Engineer: The site on this phosphohydrolase from Candidatus Roizmanbacteria mixes greasy helical surface with charged side chains and polar loops. How does a minibinder cover the former while satisfying the latter?

The target is: MTFTPLIHKSITLATRVHQNQTRKGKDVPYITHPLAVGLILARVTNDENIICAGILHDTIEDCEPYGSVIKEFLEKEFNGEIAQMVNAVTEQDKTLPWMERKMAALSHIKDMDHDSLLVKSADVLHNLVELNEDIKTHGDEVFSKFNASKADTIKRYSKLIPEIKKAWDKNPLISDLEIALEQLLA

The 66-residue starting binder is: MSEEILKLIEKIFDFIDKDPYLTKEERKELKKYLKELKEKYKKNNDDEGMKEQLFDMLKQLLFGQV

Backbone model:
């Protein structure tokens, strides 16, 4: 992986956008998640656009009725491929209950191109690895901070990871996702 | 008026309020300017002109200050 000016620019934007956010339920800067996603992607691709999209993937999540304008901004400041991947991995309707939003995201997987799916896979992997480590440290009490029970969370990942594999069986993150899921189930 | 553009204006207000690198005077000046842009947009309804101005402002806020 080559560290490029475009990757630096994506880190700069994500850092400013997320500068006052924390990870849900804990006092950890939100920026750690985009950076971890970027790191995961950098291990499996040399495509700077995919890495940038991973770093930027949450920058438009809070932009629901103005998503097309923010996508246009990303197109101008980066390029169309990055903007399309960020848009493809962004949940579009925040007014729905948590489970319905996650089921809508699940149905979207089958239509994703491989580059967007790789970004999604890295996002899922970091979230799942982080969750597994948080459970090791604090036990199931971590779920008291979430919108979903442990059982619902297990149900979601148990459906999502096979759908990712079905959509792209040669996805280089599948083995990591399956290992992380096995740990959650253990 | 585009709801998406109005939401972007509010997002930029929030960025200005929360930016730790702006002085109190810079914050006041930027908020005043953005308020004037919003009022002009209400009158002229020029979506493309407003997007261009907001993108320039957002670019400077996110990249020119770091």
């Amino acid at each position: 992986m080559t560290f490029t000016p475009l990757i630096h620019k994506s880190i700069t934007l994500a850092t400013r956008v997320h500068q006052n956010q924390t990870r849900k339920g804990k006092d950890v800067p939100y920026i750690t998640h985009p950076l971890a996603v970027g790191l995961i992607l950098a291990r499996v691709t040399n495509d700077e656009n995919i890495i940038c999209a991973g770093i930027l993937h949450d920058t438009i999540e809070d932009c629901e009725p103005y998503g097309s304008v923010i996508k246009e901004f990303l197109e101008k400041e980066f390029n169309g491929e990055i903007a399309q991947m960020v848009n493809a991995v962004t949940e579009q309707d925040k007014t729905l209950p948590w489970m319905e939003r996650k089921m809508a995201a699940l149905s979207h997987i089958k239509d994703m191109d491989h580059d967007s799916l790789l970004v999604k896979s890295a996002d899922v992997l970091h979230n799942l690895v982080e969750l597994n480590e948080d459970i090791k440290t604090h036990g199931d009490e971590v779920f008291s901070k979430f919108n979903a029970s442990k059982a619902d969370t297990i149900k979601r990942y148990s459906k999502l990871i096979p759908e990712i594999k079905k959509a792209w069986d040669k996805n280089p993150l599948i083995s990591d996702l399956e290992i992380a899921l096995e740990q959650l189930l253990a | 008026m585009s709801e998406e553009i109005l939401k972007l204006i509010e997002k930029i207000f929030d960025f200005i309020d929360k930016d730790p690198y702006l002085t109190k005077e810079e914050r006041k000046e930027l908020k005043k300017y953005l308020k004037e842009l919003k009022e002009k947009y209400k009158k002229n309804n020029d979506d493309e002109g407003m997007k261009e101005q907001l993108f320039d402002m957002l670019k400077q806020l996110l990249f020119g200050q770091v």

Analyst: Every structure and binding effect here is computed rather than measured. At the start, the binder's third helix lays Phe55, Leu58, Leu62 and Phe63 across a target surface that includes Leu13 and Phe73. Its first helix reaches target Tyr66, and Asp19, in the following loop, forms a salt bridge with target Arg16. Each variant is compared with the parent, the best design so far.

Engineer: What does Glu4Asp + Pro20Lys do?

Analyst: Predicted affinity rises, and this becomes the parent. In the first helix, Asp4 keeps the hydrogen bond to target Ser68 and trades contact with Tyr66 for Val69. In the loop, Pro20 only grazes target Gln19, whereas Lys20 rests against it and makes a backbone hydrogen bond. Binder Asp19 also gains a hydrogen bond to Gln19. The loop may be better anchored, but neither substitution is isolated.

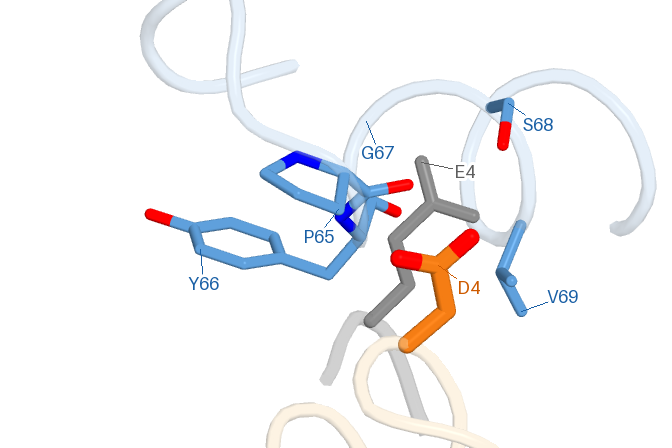
Glu4Asp near target Tyr66, Ser68 and Val69, with the old side chain gray, the new one orange and target residues blue. These views use one predicted model apiece and draw its polar contacts as dashes; the text counts only contacts that most of the models share.

Engineer: What about Lys7Asp, in the first helix?

Analyst: It is predicted to be harmless, with no gain, so the parent stays. Lys7's salt bridge to target Glu64 disappears, and Asp7 merely brushes Pro65 and Tyr66. That bridge apparently contributes little.

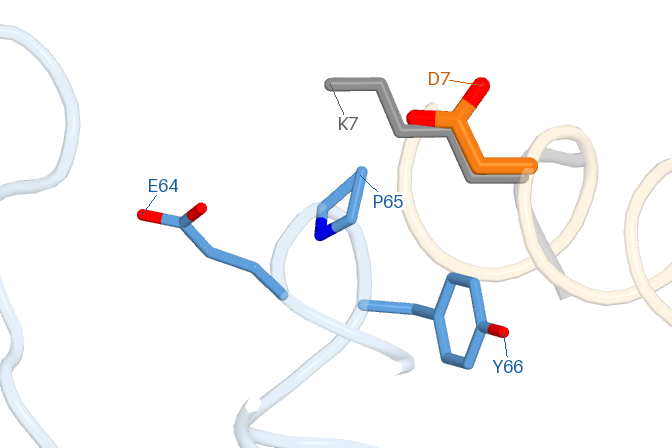
Lys7Asp beside target Glu64, Pro65 and Tyr66.

Engineer: And Lys20His + Phe55Asn?

Analyst: The pair is computed to be strongly unfavorable. His20 keeps the backbone bond to target Gln19 and adds a hydrogen bond to Asn20, but no longer lies against Gln19. Phe55 covers target Val69, Glu72 and Phe73, while the small, polar Asn55 reaches only Phe73. Lost nonpolar coverage is a plausible cause, though the loop change may share the blame.

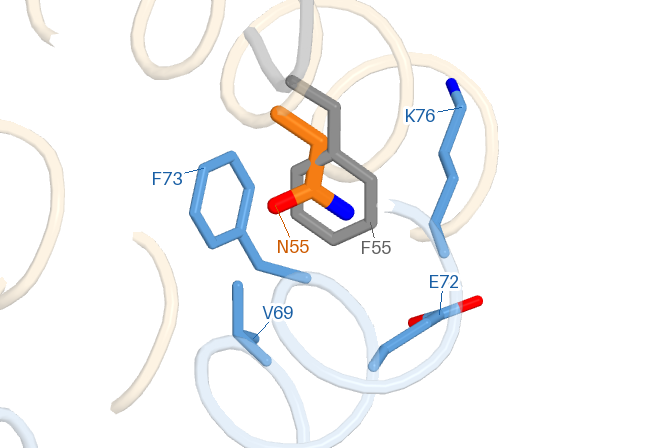
Phe55Asn facing target Val69, Glu72, Phe73 and Lys76.

Engineer: How does Lys18Glu + Phe55Leu fare?

Analyst: Predicted affinity falls. Glu18, ending the first helix, retains the backbone hydrogen bond to target Asn20, and Leu55 touches the same target residues as Phe55. The contacts don't explain the loss, which could come from either substitution.

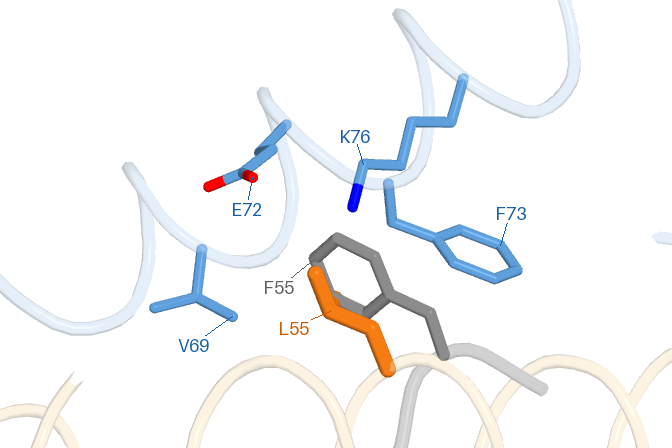
Phe55Leu against target Val69, Glu72, Phe73 and Lys76.

Engineer: Suppose the substitution is Lys7Leu.

Analyst: The predicted effect is neutral. Leucine exchanges the salt bridge with target Glu64 for nonpolar contact with Pro65. With basic, acidic and greasy side chains faring alike, position 7 looks permissive.

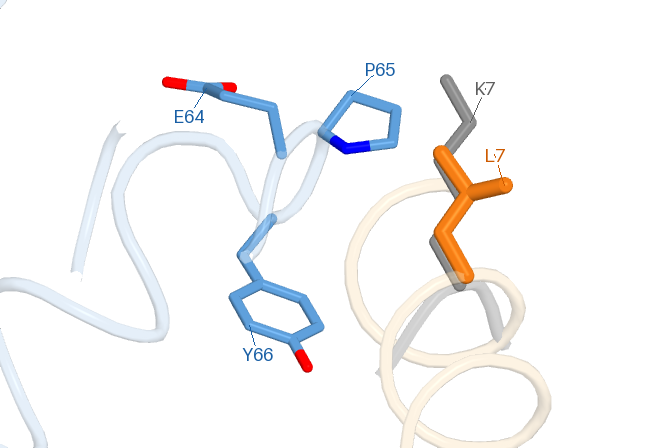
Lys7Leu near target Glu64, Pro65 and Tyr66.

Engineer: What happens with Phe63Leu, late in the third helix?

Analyst: Predicted affinity holds steady, and the parent is retained. Leu63 still meets target Lys9, Thr12 and Leu13 but falls short of Glu77, while binder Leu62 shifts from target Phe73 to Val17. A smaller hydrophobic side chain seems sufficient here.

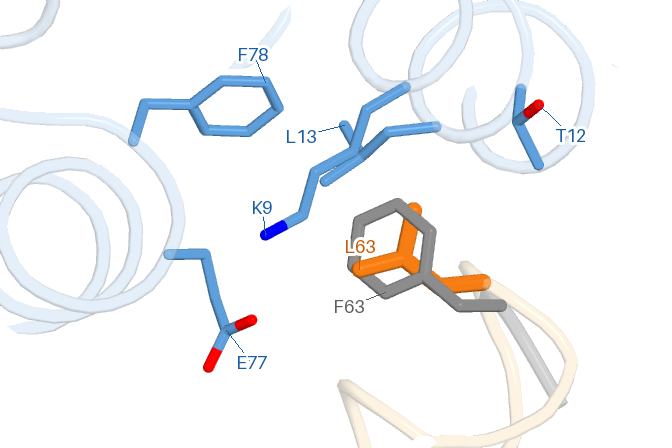
Phe63Leu among target Lys9, Thr12, Leu13 and Glu77.

Engineer: Take Leu61Ala + Gln65Met.

Analyst: Together they are predicted to be harmful. Ala61 preserves the third helix's backbone hydrogen bond to target Arg16. In the tail, Gln65 only skims Arg16, and Met65 has no lasting target contact. So little is lost at the interface that the cause remains unclear.

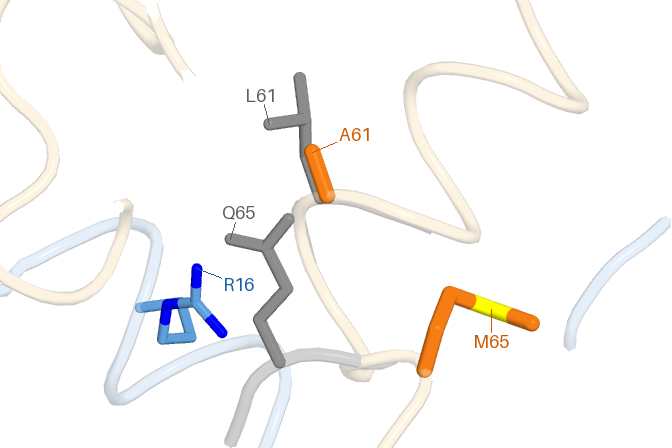
Leu61Ala + Gln65Met around target Arg16.

Engineer: What comes of Asp19Asn + Phe55Tyr?

Analyst: Predicted affinity falls sharply. Neutral Asn19 loses the salt bridge to target Arg16 and the hydrogen bond to Gln19. Tyr55 keeps target Phe73 but moves from Val69 and Glu72 toward Lys76 and Glu77, hydrogen bonding to the latter. Binder Lys51 loses its bridge to target Glu72, while Lys59 gains one to Glu77. Leaving Arg16 without its acidic partner may be costly, but this pair alone cannot establish that.

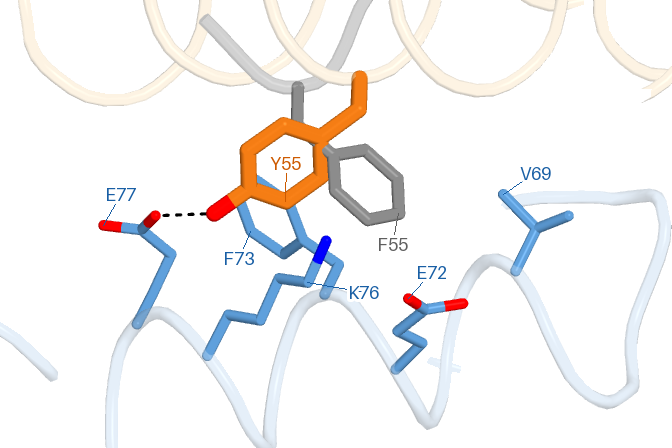
Phe55Tyr beside target Val69, Glu72, Phe73, Lys76 and Glu77.

Engineer: And Lys20Gly + Tyr21His, both in the loop?

Analyst: That is computed to be very unfavorable. Gly20 gives up the backbone bond and nearly all contact with target Gln19. His21 still touches target Arg16 but, unlike Tyr21, misses Gln19. Glycine's flexibility and the smaller ring could both loosen the loop's hold.

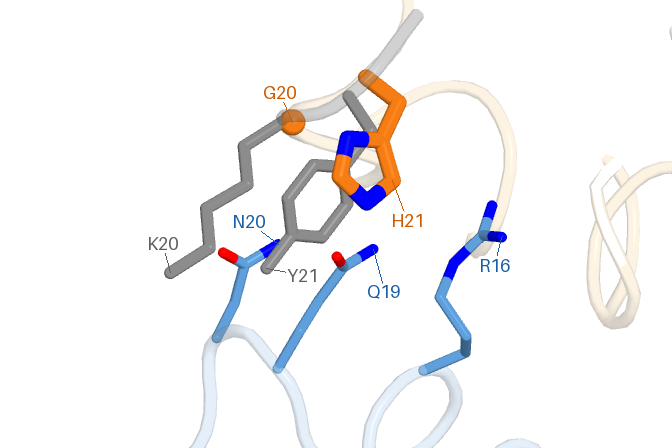
Tyr21His + Lys20Gly near target Arg16, Gln19 and Asn20.

Engineer: How about Lys11Phe + Asp14Leu, in the first helix?

Analyst: This pair is predicted to be helpful and becomes the parent. Lys11 touches only target Tyr66, whereas Phe11 nestles among Cys63, Tyr66, Val69 and Ile70. Asp14 has no stable partner, but Leu14 leans on Tyr66, and binder Glu10 now hydrogen bonds to that tyrosine. Replacing charges with hydrophobic groups probably buries this greasy patch better, though the credit cannot be divided.

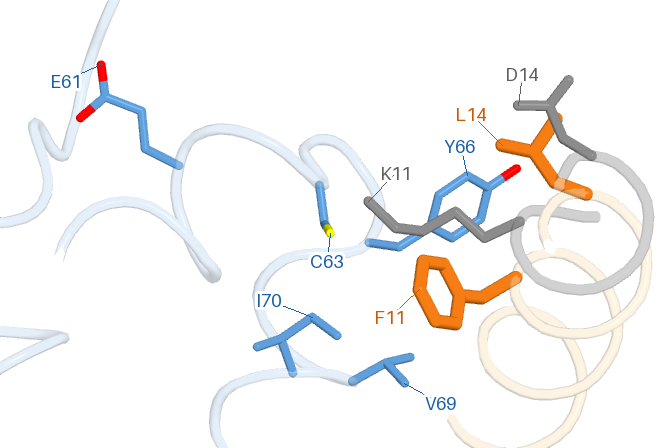
Lys11Phe + Asp14Leu by target Cys63, Tyr66, Val69 and Ile70.

Engineer: From that parent, what does Phe11Lys + Lys20Pro do?

Analyst: Predicted affinity drops steeply. Both positions revert to their starting residues. Lys11 retains only target Tyr66, binder Glu10 loses its bond to that ring, and Pro20, which has no amide hydrogen to donate, loses the backbone bond to target Gln19. Two anchors seem to weaken at once.

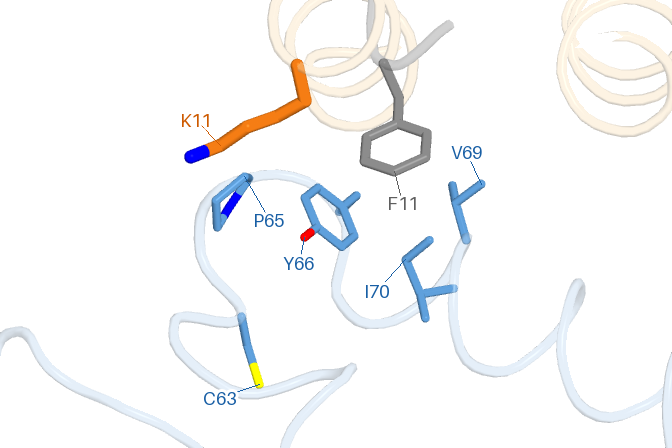
Phe11Lys near target Cys63, Tyr66, Val69 and Ile70.

Engineer: What is the result of Lys7Asp + Lys59Tyr?

Analyst: It is computed to be unfavorable. Asp7 touches target Tyr66, as Lys7 does in this parent. In the third helix, Tyr59 stays against target Phe73 and Glu77 but cannot reproduce lysine's salt bridge to Glu77. Since Lys7Asp alone is neutral in an earlier parent, suspicion leans toward position 59.

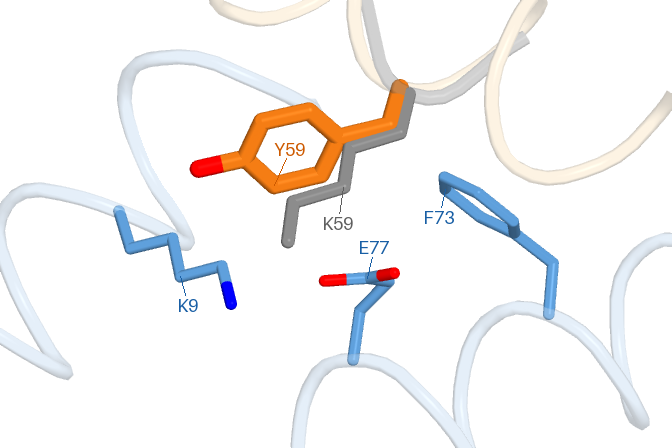
Lys59Tyr facing target Lys9, Phe73 and Glu77.

Engineer: And Phe11Asp + Leu61Ile?

Analyst: Predicted affinity declines. Ile61 keeps the backbone bond to target Arg16. Asp11 leaves the hydrophobic patch and touches only target Glu64, and binder Glu10 again loses Tyr66. A carboxylate probably suits that patch poorly, although isoleucine, a weaker helix former than leucine, may contribute.

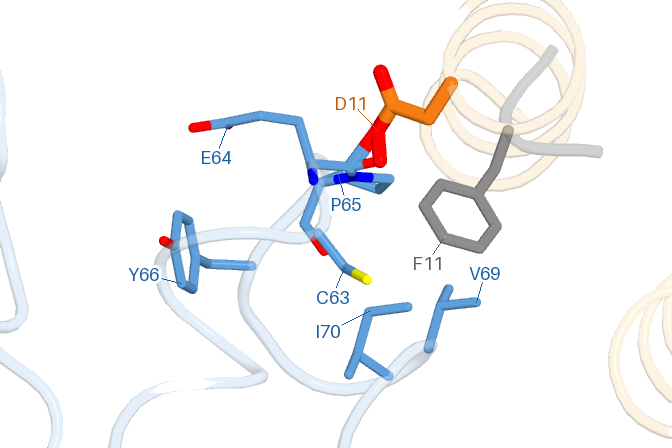
Phe11Asp near target Cys63, Glu64, Tyr66, Val69 and Ile70.

Engineer: Where does Lys18His + Asp19Gln lead?

Analyst: The combination is predicted to be very harmful. His18 maintains the backbone bond to target Asn20. The binder's new Gln19 still hydrogen bonds to the target's Gln19, but the salt bridge to Arg16 is gone, as is the one between binder Lys59 and target Glu77. Both variants that neutralize Asp19 do badly, suggesting its charge matters, though each carries another substitution.

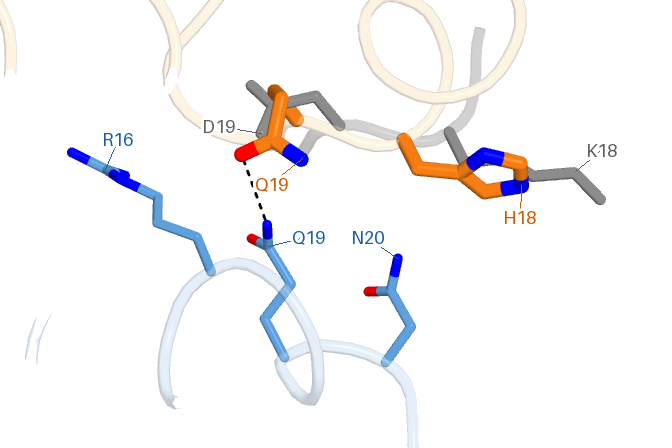
Asp19Gln + Lys18His beside target Arg16, Gln19 and Asn20.

Engineer: What does Phe55Tyr do alone?

Analyst: Predicted affinity is essentially unchanged, so Phe55 stays. Tyrosine keeps target Phe73 and Lys76, leaves Glu72 and hydrogen bonds to Glu77. This tolerance points to Asp19Asn as the likelier problem in the earlier pair, although the parent differs.

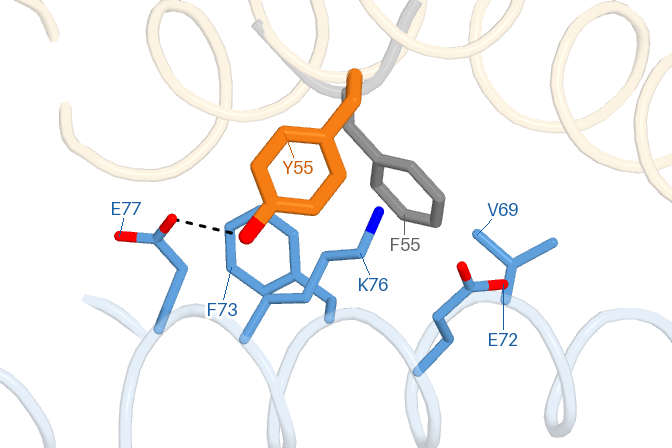
Phe55Tyr among target Glu72, Phe73, Lys76 and Glu77.

Engineer: And Phe63Trp?

Analyst: It is computed to be neutral and is not kept. Trp63 preserves contact with target Lys9, Thr12, Leu13, Phe73, Glu77 and Phe78, and adds a hydrogen bond to the Lys9 backbone. Binder Lys59 loses its bridge to Glu77, perhaps offsetting that gain. Position 63 appears to accept hydrophobic groups of several sizes.

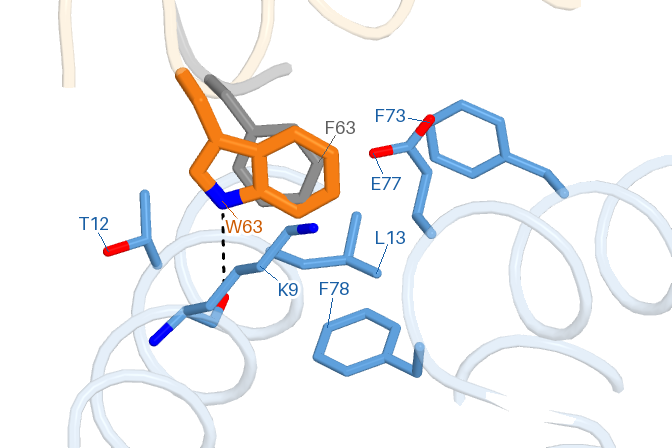
Phe63Trp against target Lys9, Thr12, Leu13, Phe73, Glu77 and Phe78.

Engineer: What about Lys18Tyr?

Analyst: Predicted affinity rises, making this the parent. Lys18 offers just its backbone bond to target Asn20. Tyr18 keeps that, lies against Gln19 and Asn20, and hydrogen bonds to the backbone of Val17 and Asn20. A broad ring with a polar tip seems to suit this loop. Glutamate and histidine make none of those extra contacts.

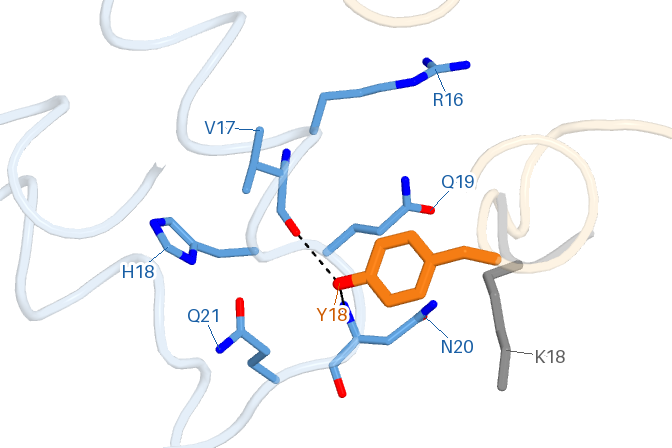
Lys18Tyr beside target Val17, Gln19 and Asn20.

Engineer: How does Lys7Asp + Lys20Ile compare?

Analyst: It is predicted to be harmful. Asp7 still touches target Tyr66, but binder Glu10 loses its hydrogen bond there, and Asp4 sits near the like-charged target Glu72. Ile20 keeps the backbone bond to target Gln19 without resting against it. Given position 7's earlier tolerance, Ile20 is the likelier cause, but it is not isolated.

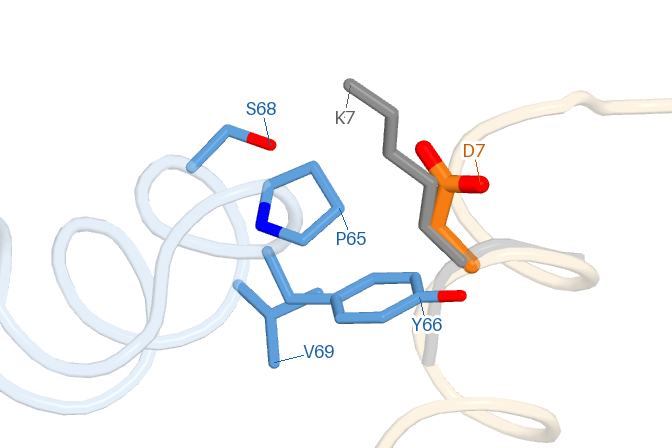
Lys7Asp near target Pro65, Tyr66, Ser68 and Val69.

Engineer: Which design comes out best?

Analyst: The one carrying Glu4Asp + Lys11Phe + Asp14Leu + Lys18Tyr + Pro20Lys. Its predicted affinity is far above that of the start, and its interface is modelled with confidence.

Its sequence is: MSEDILKLIEFIFLFIDYDKYLTKEERKELKKYLKELKEKYKKNNDDEGMKEQLFDMLKQLLFGQV

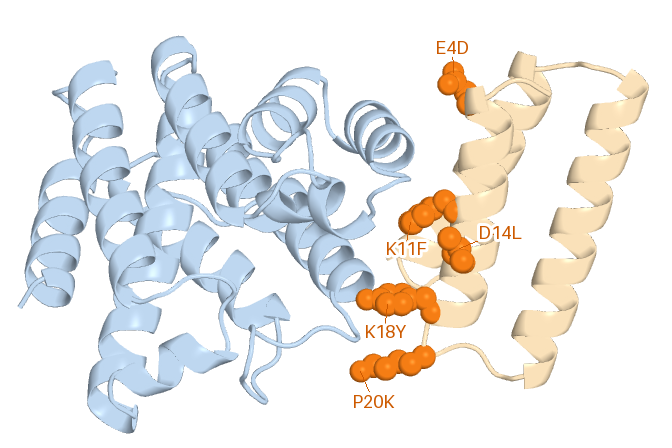
The final complex, with the target pale blue, the binder pale orange and side chains that differ from the start as orange spheres.

Engineer: So what does this target want from a binder?

Analyst: The predictions favor two hydrophobic contact areas and a well-matched polar loop. Binder Phe11 and Leu14 cover the patch around target Tyr66, supported by Glu10's hydrogen bond. On the third helix, Phe55, Leu58, Leu62 and Phe63 cover the surface around target Phe73 and Leu13, flanked by Lys51 and Lys59 pairing with target Glu72 and Glu77. Position 55 accepts phenylalanine or tyrosine, and position 63 leucine, phenylalanine or tryptophan. Position 7 is forgiving when changed alone.

Along the target's Arg16 to Asn20 stretch, the predictions favor tyrosine at binder position 18, an acid at 19, lysine at 20 and tyrosine at 21. They argue against a charge at 11, a neutral amide at 19, proline or glycine at 20, and smaller side chains at 55, though those warnings all rest on paired substitutions. An added hydrogen bond alone, as at 55 or 63, does not guarantee a predicted gain.